# Nanobody variants against a NIPSNAP family protein from Bacillota

Target: MIYELRTYYIKPGKMVDIHNRFSNLTIDLFKKHGMNILDFWEDAEGKNIIYYIIEHKDMEAREQHFNSFKKDPEWIEGKRISELNGPIVEKVESVFMKRVPYSPFNKTV

Starting nanobody (both chains are numbered sequentially): QVQLVETGGGLVQPGGSLRLSCTASGFTSSFKFMTWYRQAPGKQRELVAVIAIKNGGTNYTDSVRGRFTISRDNTKNMVYLQMNSLKPEDTAVYYCNVLLTGSWGQGTQVTVSS

The two are predicted to dock like this:
Amino acid sequence: MIYELRTYYIKPGKMVDIHNRFSNLTIDLFKKHGMNILDFWEDAEGKNIIYYIIEHKDMEAREQHFNSFKKDPEWIEGKRISELNGPIVEKVESVFMKRVPYSPFNKTV
Amino acid sequence: QVQLVETGGGLVQPGGSLRLSCTASGFTSSFKFMTWYRQAPGKQRELVAVIAIKNGGTNYTDSVRGRFTISRDNTKNMVYLQMNSLKPEDTAVYYCNVLLTGSWGQGTQVTVSS
């Protein structure tokens, strides 16, 4: 298993827009395309930042699932609709991680 | 098949109000959004307002924000556009639509004239 921490930097005034897109569209489509989301967070100090973690089998699975998601007409059109007043996201950063043996969330427990 | 029928258009003076209605038949829970578009003479059709099916979240183009309100009646499969403080620039044929459908109704004409 490999884990991807995704950090979304959101354009000013667009936090409501990104929350609406994730909750109404993106989470369902990630599930449709085989991606297991562990959780979502926003910055606790009021910065325009969203965090979430995806569990992947490996990097090949990650690439395959994201590629199928990006080509989904439902995503393409839903993203276009959500951005009717311009782009929502300034940038996205990814960090790939492995679970350590001492994690309290280890599946072998 | 989704079928869309728009009603409630008409002639109104600047500053007036209209309420548009959309009946969607053949609608399924797989659709994520319902939308209102408008098309003025000689212009491209533009997205005006959006409502999410799952949680009722709304969004608007900046030119109508604060004046128009999209809403829906889950019990009747209807979506509405309440239009207040109408301006001559709002004159257009108004269409409702659902995500991923290429089908359009005939629309409803809104004319704002002094």

All structures here are computed, as is every verdict on whether a change helps, harms or leaves binding alone; nothing is measured.

## Candidate 1: L99T

With L99T in CDR3, the nanobody is predicted to bind far better than the starting design. Leu99 lies against target Glu74, Glu77 and Gly78, whereas threonine makes no lasting contact. Instead, binder Phe31 settles onto target Glu77 and Ile81, and binder Lys32 pairs with target Glu74. The smaller residue probably lets CDR1 approach this helix. This candidate becomes the reference.

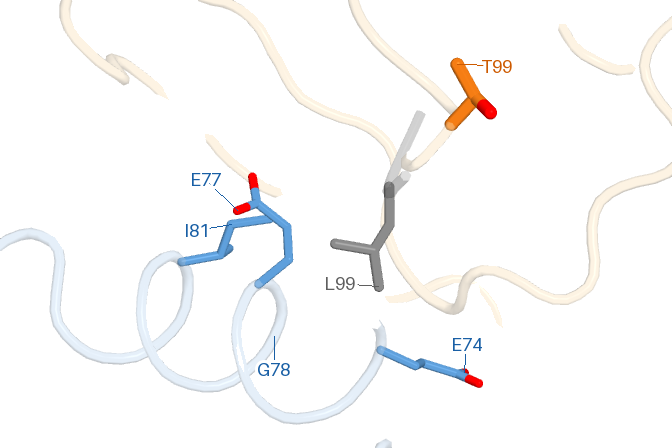
L99T near target Glu74, Glu77, Gly78 and Ile81, with the old side chain gray, the new one orange and target residues blue. In every panel, a dashed line is a polar contact in that particular model; the description keeps to bonds found in a majority of the models.

## Candidate 2: L100G and T101S

Changing CDR3 by L100G and T101S gives a candidate predicted to bind worse. Leu100 covers target Pro73, Glu74 and Glu77; glycine offers only a backbone hydrogen bond to Glu77. Neither residue at 101 steadily touches the target. Binder Thr99 takes over Phe31's contacts with target Glu77 and Ile81. The lost packing is the likelier cause, and the reference stays.

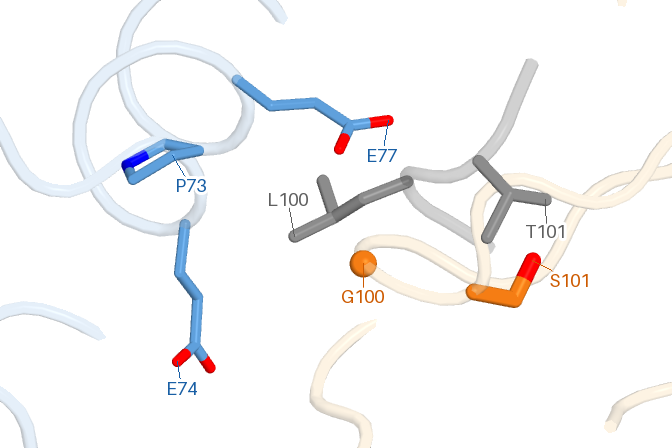
L100G and T101S with target Pro73, Glu74 and Glu77.

## Candidate 3: S30P and F31W

The CDR1 pair S30P and F31W is predicted to bind better. Ser30 only grazes target Glu74, and proline makes no steady contact. Trp31 keeps phenylalanine's packing on target Glu74, Glu77 and Ile81, extends over Gly78 and hydrogen-bonds to Glu74. Glycine leaves room on a helix for a broad ring, which may explain the gain, though proline could help by stiffening the loop. Both changes enter the reference.

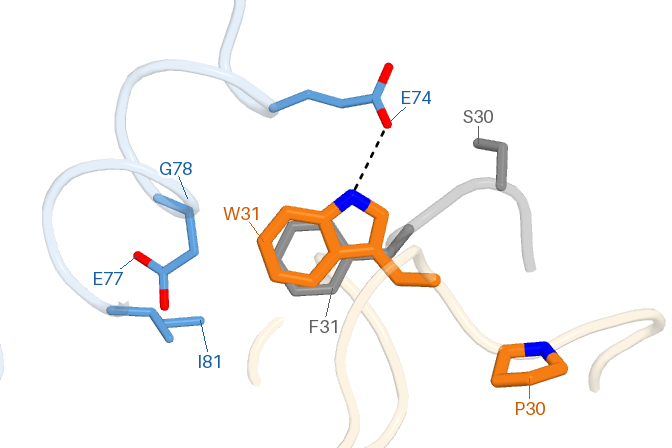
S30P and F31W with target Glu74, Glu77, Gly78 and Ile81.

## Candidate 4: V50S and L100N

V50S in CDR2, combined with L100N, is predicted to bind far worse. In the reference, Val50 rests on target Ile81 and Leu100 on target Pro73, Glu74 and Glu77. The candidate cannot be placed reliably, so its contacts are unknown. Making both hydrophobic positions polar plausibly removes too much packing, and neither change is kept.

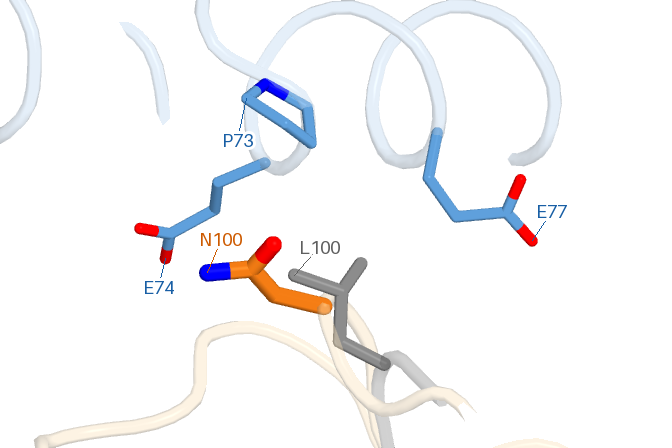
L100N with target Pro73, Glu74 and Glu77.

## Candidate 5: K32R and G57S

Given K32R in CDR1 and G57S in CDR2, the nanobody is predicted to bind better. Lys32 touches target Leu25 and forms a salt bridge with Glu74. Arginine keeps both and also engages target Asp28, its broad guanidinium group spanning the acids. Ser57 hydrogen-bonds to target Asn24, where glycine makes no steady contact. Either change could be responsible, and both are carried forward.

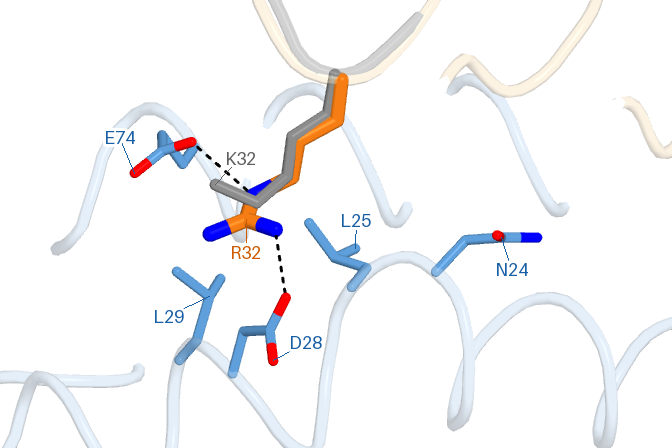
K32R with target Asn24, Leu25, Asp28, Leu29 and Glu74.

## Candidate 6: N55G

N55G, in CDR2, is predicted to bind far worse. Asparagine's hydrogen bond to target Asn24 disappears with nothing in its place, and binder Trp31 slips off target Gly78. Losing the hold on Asn24 probably matters, and glycine may also loosen the loop. The reference keeps Asn55.

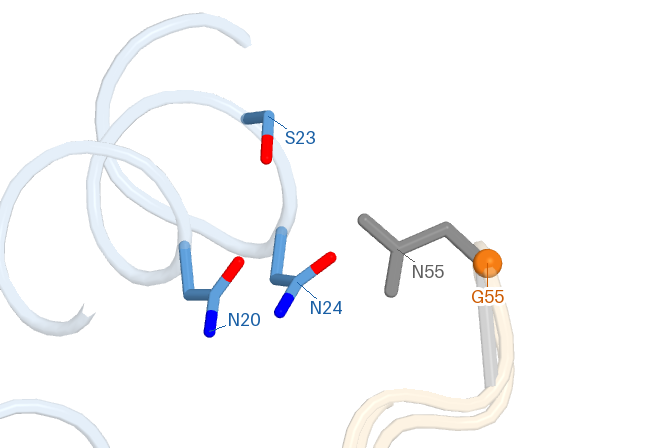
N55G with target Asn20, Ser23 and Asn24.

## Candidate 7: N59E and L100F

The candidate carrying N59E in CDR2 and L100F is predicted to bind worse. Asn59 hydrogen-bonds to target Asp17 and touches Leu84. Glutamate keeps Leu84 and bonds to target Asn85, but puts a negative charge beside Asp17. Phe100 covers the same target residues as leucine, so repulsion at 59 is the more evident suspect. Both changes are dropped.

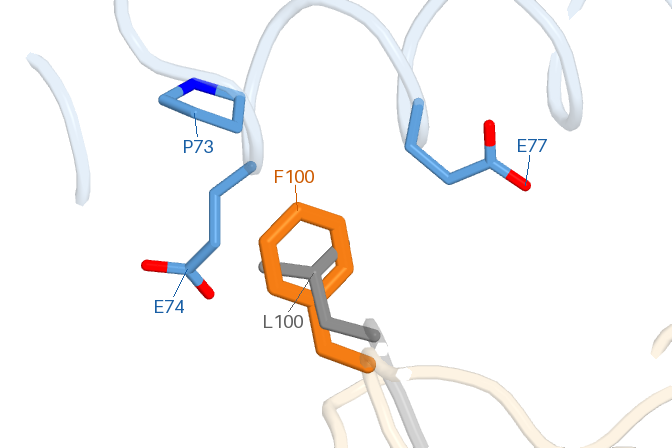
L100F with target Pro73, Glu74 and Glu77.

## Candidate 8: R32E and N59F

Together, R32E and N59F are predicted to bind far worse, and the reference stands. No dependable pose emerges, so only the old contacts offer guidance. Glutamate would reverse the charge that pairs with target Asp28 and Glu74, while phenylalanine cannot supply Asn59's hydrogen bond to target Asp17.

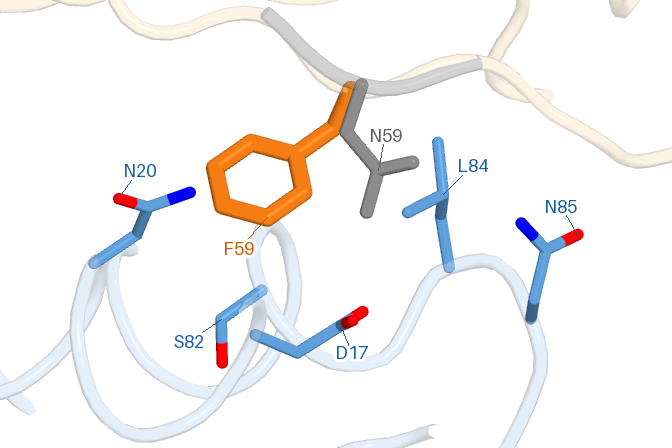
N59F laid onto the reference pose, with target Asp17, Asn20, Ser82, Leu84 and Asn85.

## Candidate 9: S57H

S57H leaves predicted binding about the same. Serine's hydrogen bond to target Asn24 gives way to histidine packing against and bonding with target Asn20, a helical turn away. Binder Asn55 also bonds to Asn20. The exchange of polar partners looks even, and Ser57 remains.

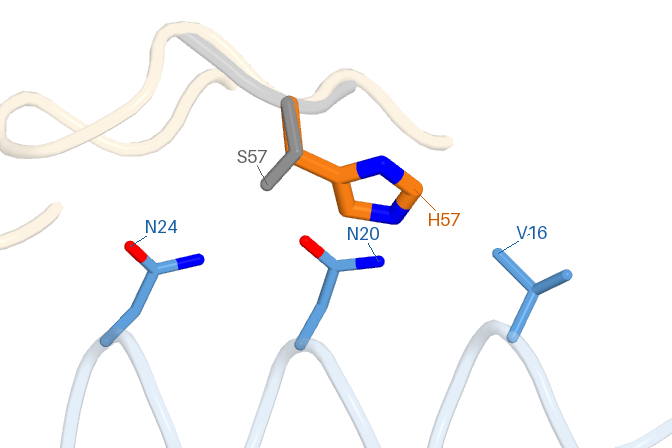
S57H with target Val16, Asn20 and Asn24.

## Candidate 10: N55Y

With N55Y, the nanobody is predicted to bind about as well as the reference. Tyrosine lies across target Ser23 and Asn24, and its backbone now provides the hydrogen bond to Asn24. That packing may offset losses elsewhere: binder Trp31 leaves target Gly78, binder Phe33 leaves target Asn24, and binder Lys54 releases the target's Ser23 backbone. Unlike glycine, tyrosine still holds Asn24, but it is not adopted.

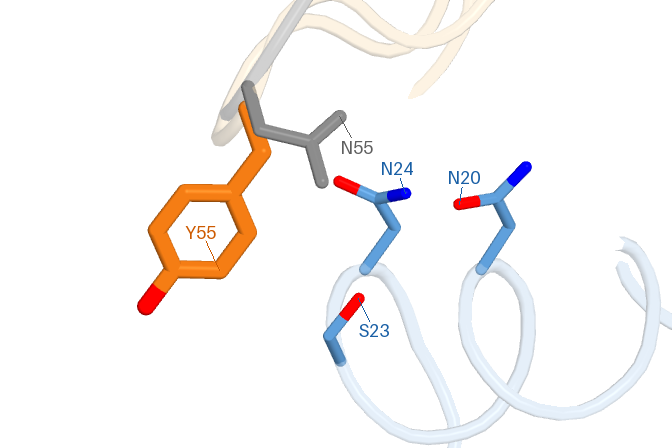
N55Y with target Asn20, Ser23 and Asn24.

## Candidate 11: R32W and V50S

Pairing R32W with V50S yields a candidate predicted to bind far worse. Tryptophan packs against target Leu25, Asp28 and Leu29 but cannot replace arginine's salt bridges. Ser50 scarcely reaches target Ile81, which valine covers. Binder Phe33 also shifts from target Asn24 and Leu25 to Gly78, and binder Asn59 lets go of target Asp17. Either change could drive the decline, and neither is retained.

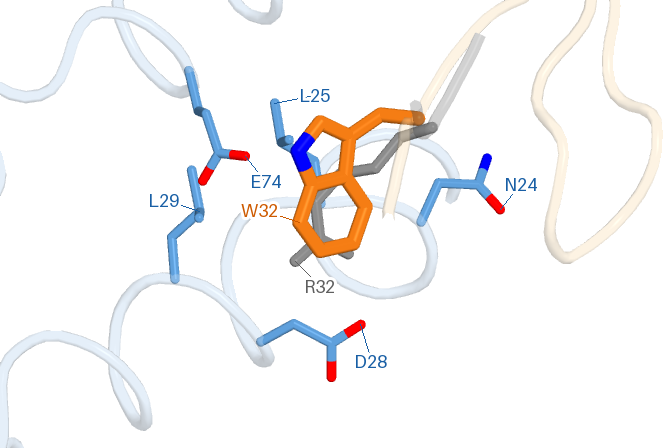
R32W with target Asn24, Leu25, Asp28, Leu29 and Glu74.

## Candidate 12: S57L

S57L is predicted to bind worse, so serine stays. Leucine gives up the hydrogen bond to target Asn24 and merely leans on target Asn20. Histidine reaches that same residue without penalty but also bonds to it, suggesting that these target amides want a polar partner at 57.

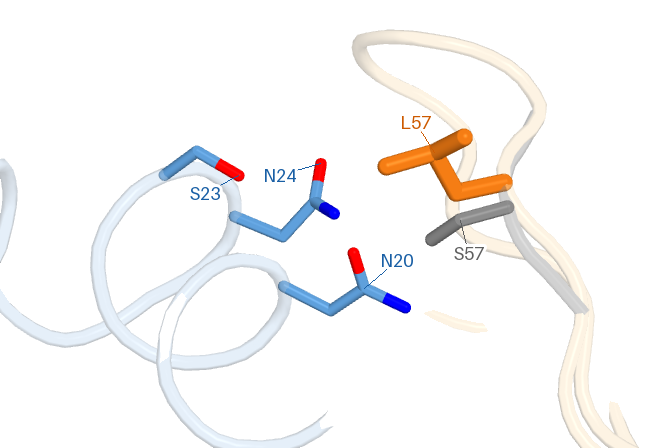
S57L with target Asn20, Ser23 and Asn24.

## Candidate 13: R32N and N59Q

The changes R32N and N59Q produce a nanobody predicted to bind worse. Asn32 bonds to the backbone of target Asn24, but the salt bridges to Asp28 and Glu74 are gone. The longer Gln59 leaves target Asp17 and Leu84 for Ser82, and binder Asp62 loses its backbone bond to target Asn85. Both charge and reach may count here, and the reference is unchanged.

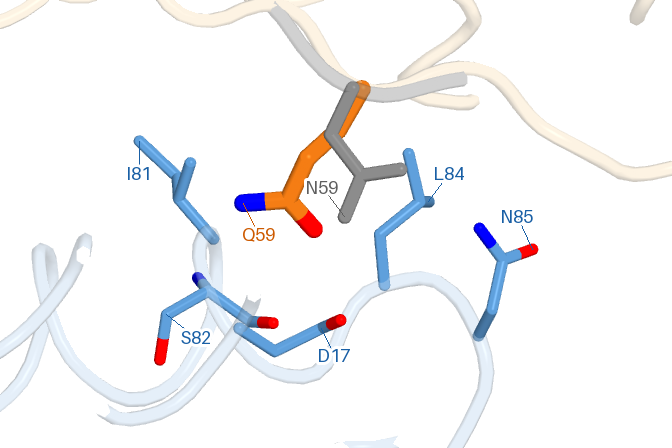
N59Q with target Asp17, Ile81, Ser82, Leu84 and Asn85.

## Candidate 14: A52P and S57R

A52P and S57R, both in CDR2, are predicted to bind far worse. Ala52 and Ser57 both contact target Asn24; proline moves to Asn20, and arginine stretches to the target's Gly13 backbone and Val16, forming a salt bridge with Asp17. Meanwhile, binder Trp31 comes away from target Glu74, Glu77 and Gly78. The new contacts apparently cannot repay that loss, and the pair is discarded.

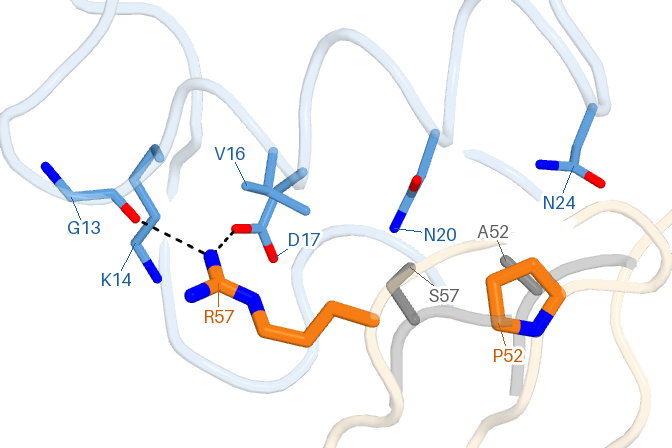
A52P and S57R with target Gly13, Val16, Asp17, Asn20 and Asn24, the old binder laid onto the new pose.

## Candidate 15: N55T and L100E

With N55T and L100E, the design is predicted to bind worse. Threonine preserves the hydrogen bond to target Asn24 and packs against it. Glu100 abandons leucine's contacts with target Pro73 and Glu77 and sits close to the like-charged Glu74, making it the more probable cause. Neither change goes forward.

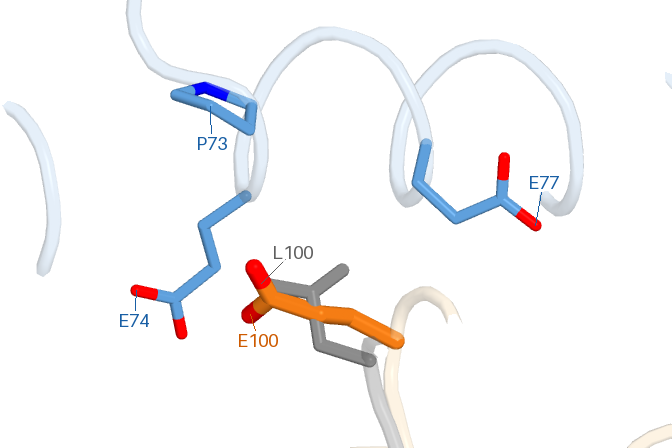
L100E with target Pro73, Glu74 and Glu77.

## Candidate 16: T35L

T35L, in CDR1, is predicted to bind worse. Leucine packs against target Ile81, which threonine only brushes, but binder Trp31 loses target Glu74, Glu77 and Gly78. The added bulk seems to improve a local contact by displacing a more useful one. Thr35 is retained.

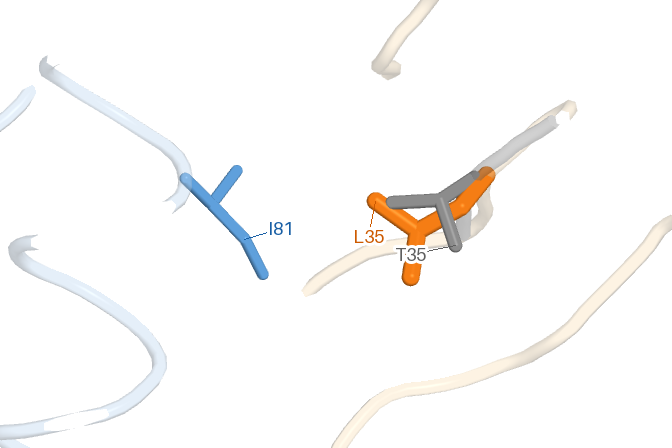
T35L with target Ile81.

## Candidate 17: W31Y and R32L

The combination of W31Y and R32L is predicted to bind far worse. Tyr31 keeps target Glu74 but lies toward Asp28 and Leu29, leaving tryptophan's place on Glu77, Gly78 and Ile81. Leu32 forms no salt bridges and hardly reaches target Glu74, while binder Phe33 loses target Asn24 and Leu25. CDR1 appears to sit differently, though the changes cannot be judged separately. The reference stands.

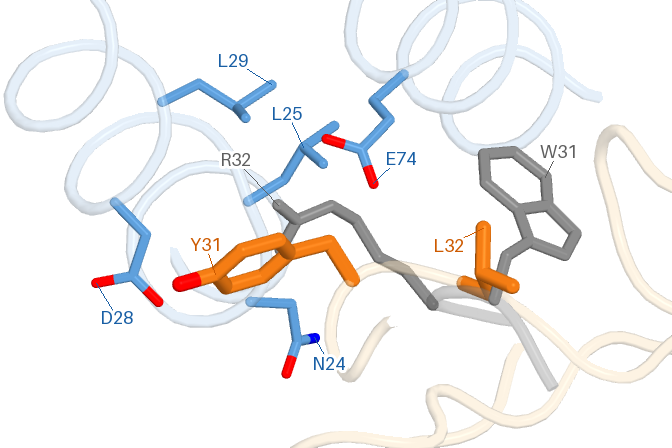
W31Y and R32L with target Asn24, Leu25, Asp28, Leu29 and Glu74, the old binder laid onto the new pose.

## The best design

Candidate 5 is the best overall, carrying S30P, F31W, K32R, G57S and L99T. It is predicted to bind far better than the starting nanobody, with a confidently modelled interface.

Final sequence: QVQLVETGGGLVQPGGSLRLSCTASGFTSPWRFMTWYRQAPGKQRELVAVIAIKNGSTNYTDSVRGRFTISRDNTKNMVYLQMNSLKPEDTAVYYCNVTLTGSWGQGTQVTVSS

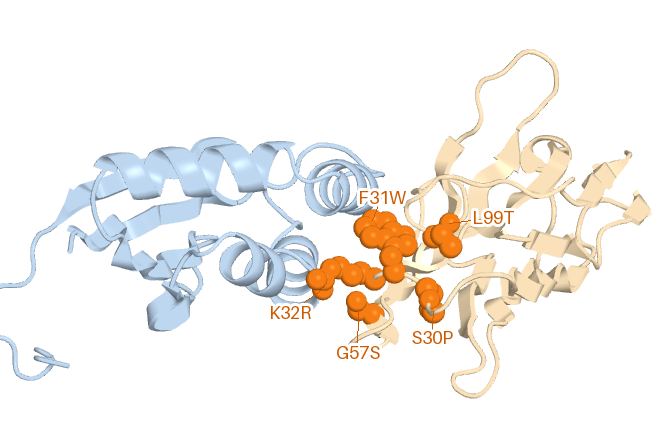
The final complex, with the target pale blue, the binder pale orange and side chains that differ from the start as orange spheres.

## What this target wants

The predictions favor a broad aromatic ring at binder position 31, lying over target Glu74, Glu77, Gly78 and Ile81. Modest side chains at 35 and 99 seem to give it room, since threonine beats leucine at both. They also favor a positive charge at 32, between target Asp28 and Glu74, although that position is only ever changed alongside another.

In CDR2, the models prefer residues at 55 and 57 that hydrogen-bond to target Asn24 or Asn20: asparagine or tyrosine at 55, serine or histidine at 57. Asn59 suits target Asp17. Hydrophobic packing comes from binder Val50 on target Ile81 and binder Leu100 on target Pro73, Glu74 and Glu77. Binder Phe33, Lys54 and the framework contacts with target Arg80, Ile81, Leu84 and Asn85 complete the interface but are never varied.

The predictions argue against acidic residues at 32, 59 and 100, glycine at 55, leucine at 57, polar replacements at 50 or 100, and any new contact that pulls binder Trp31 off its helix.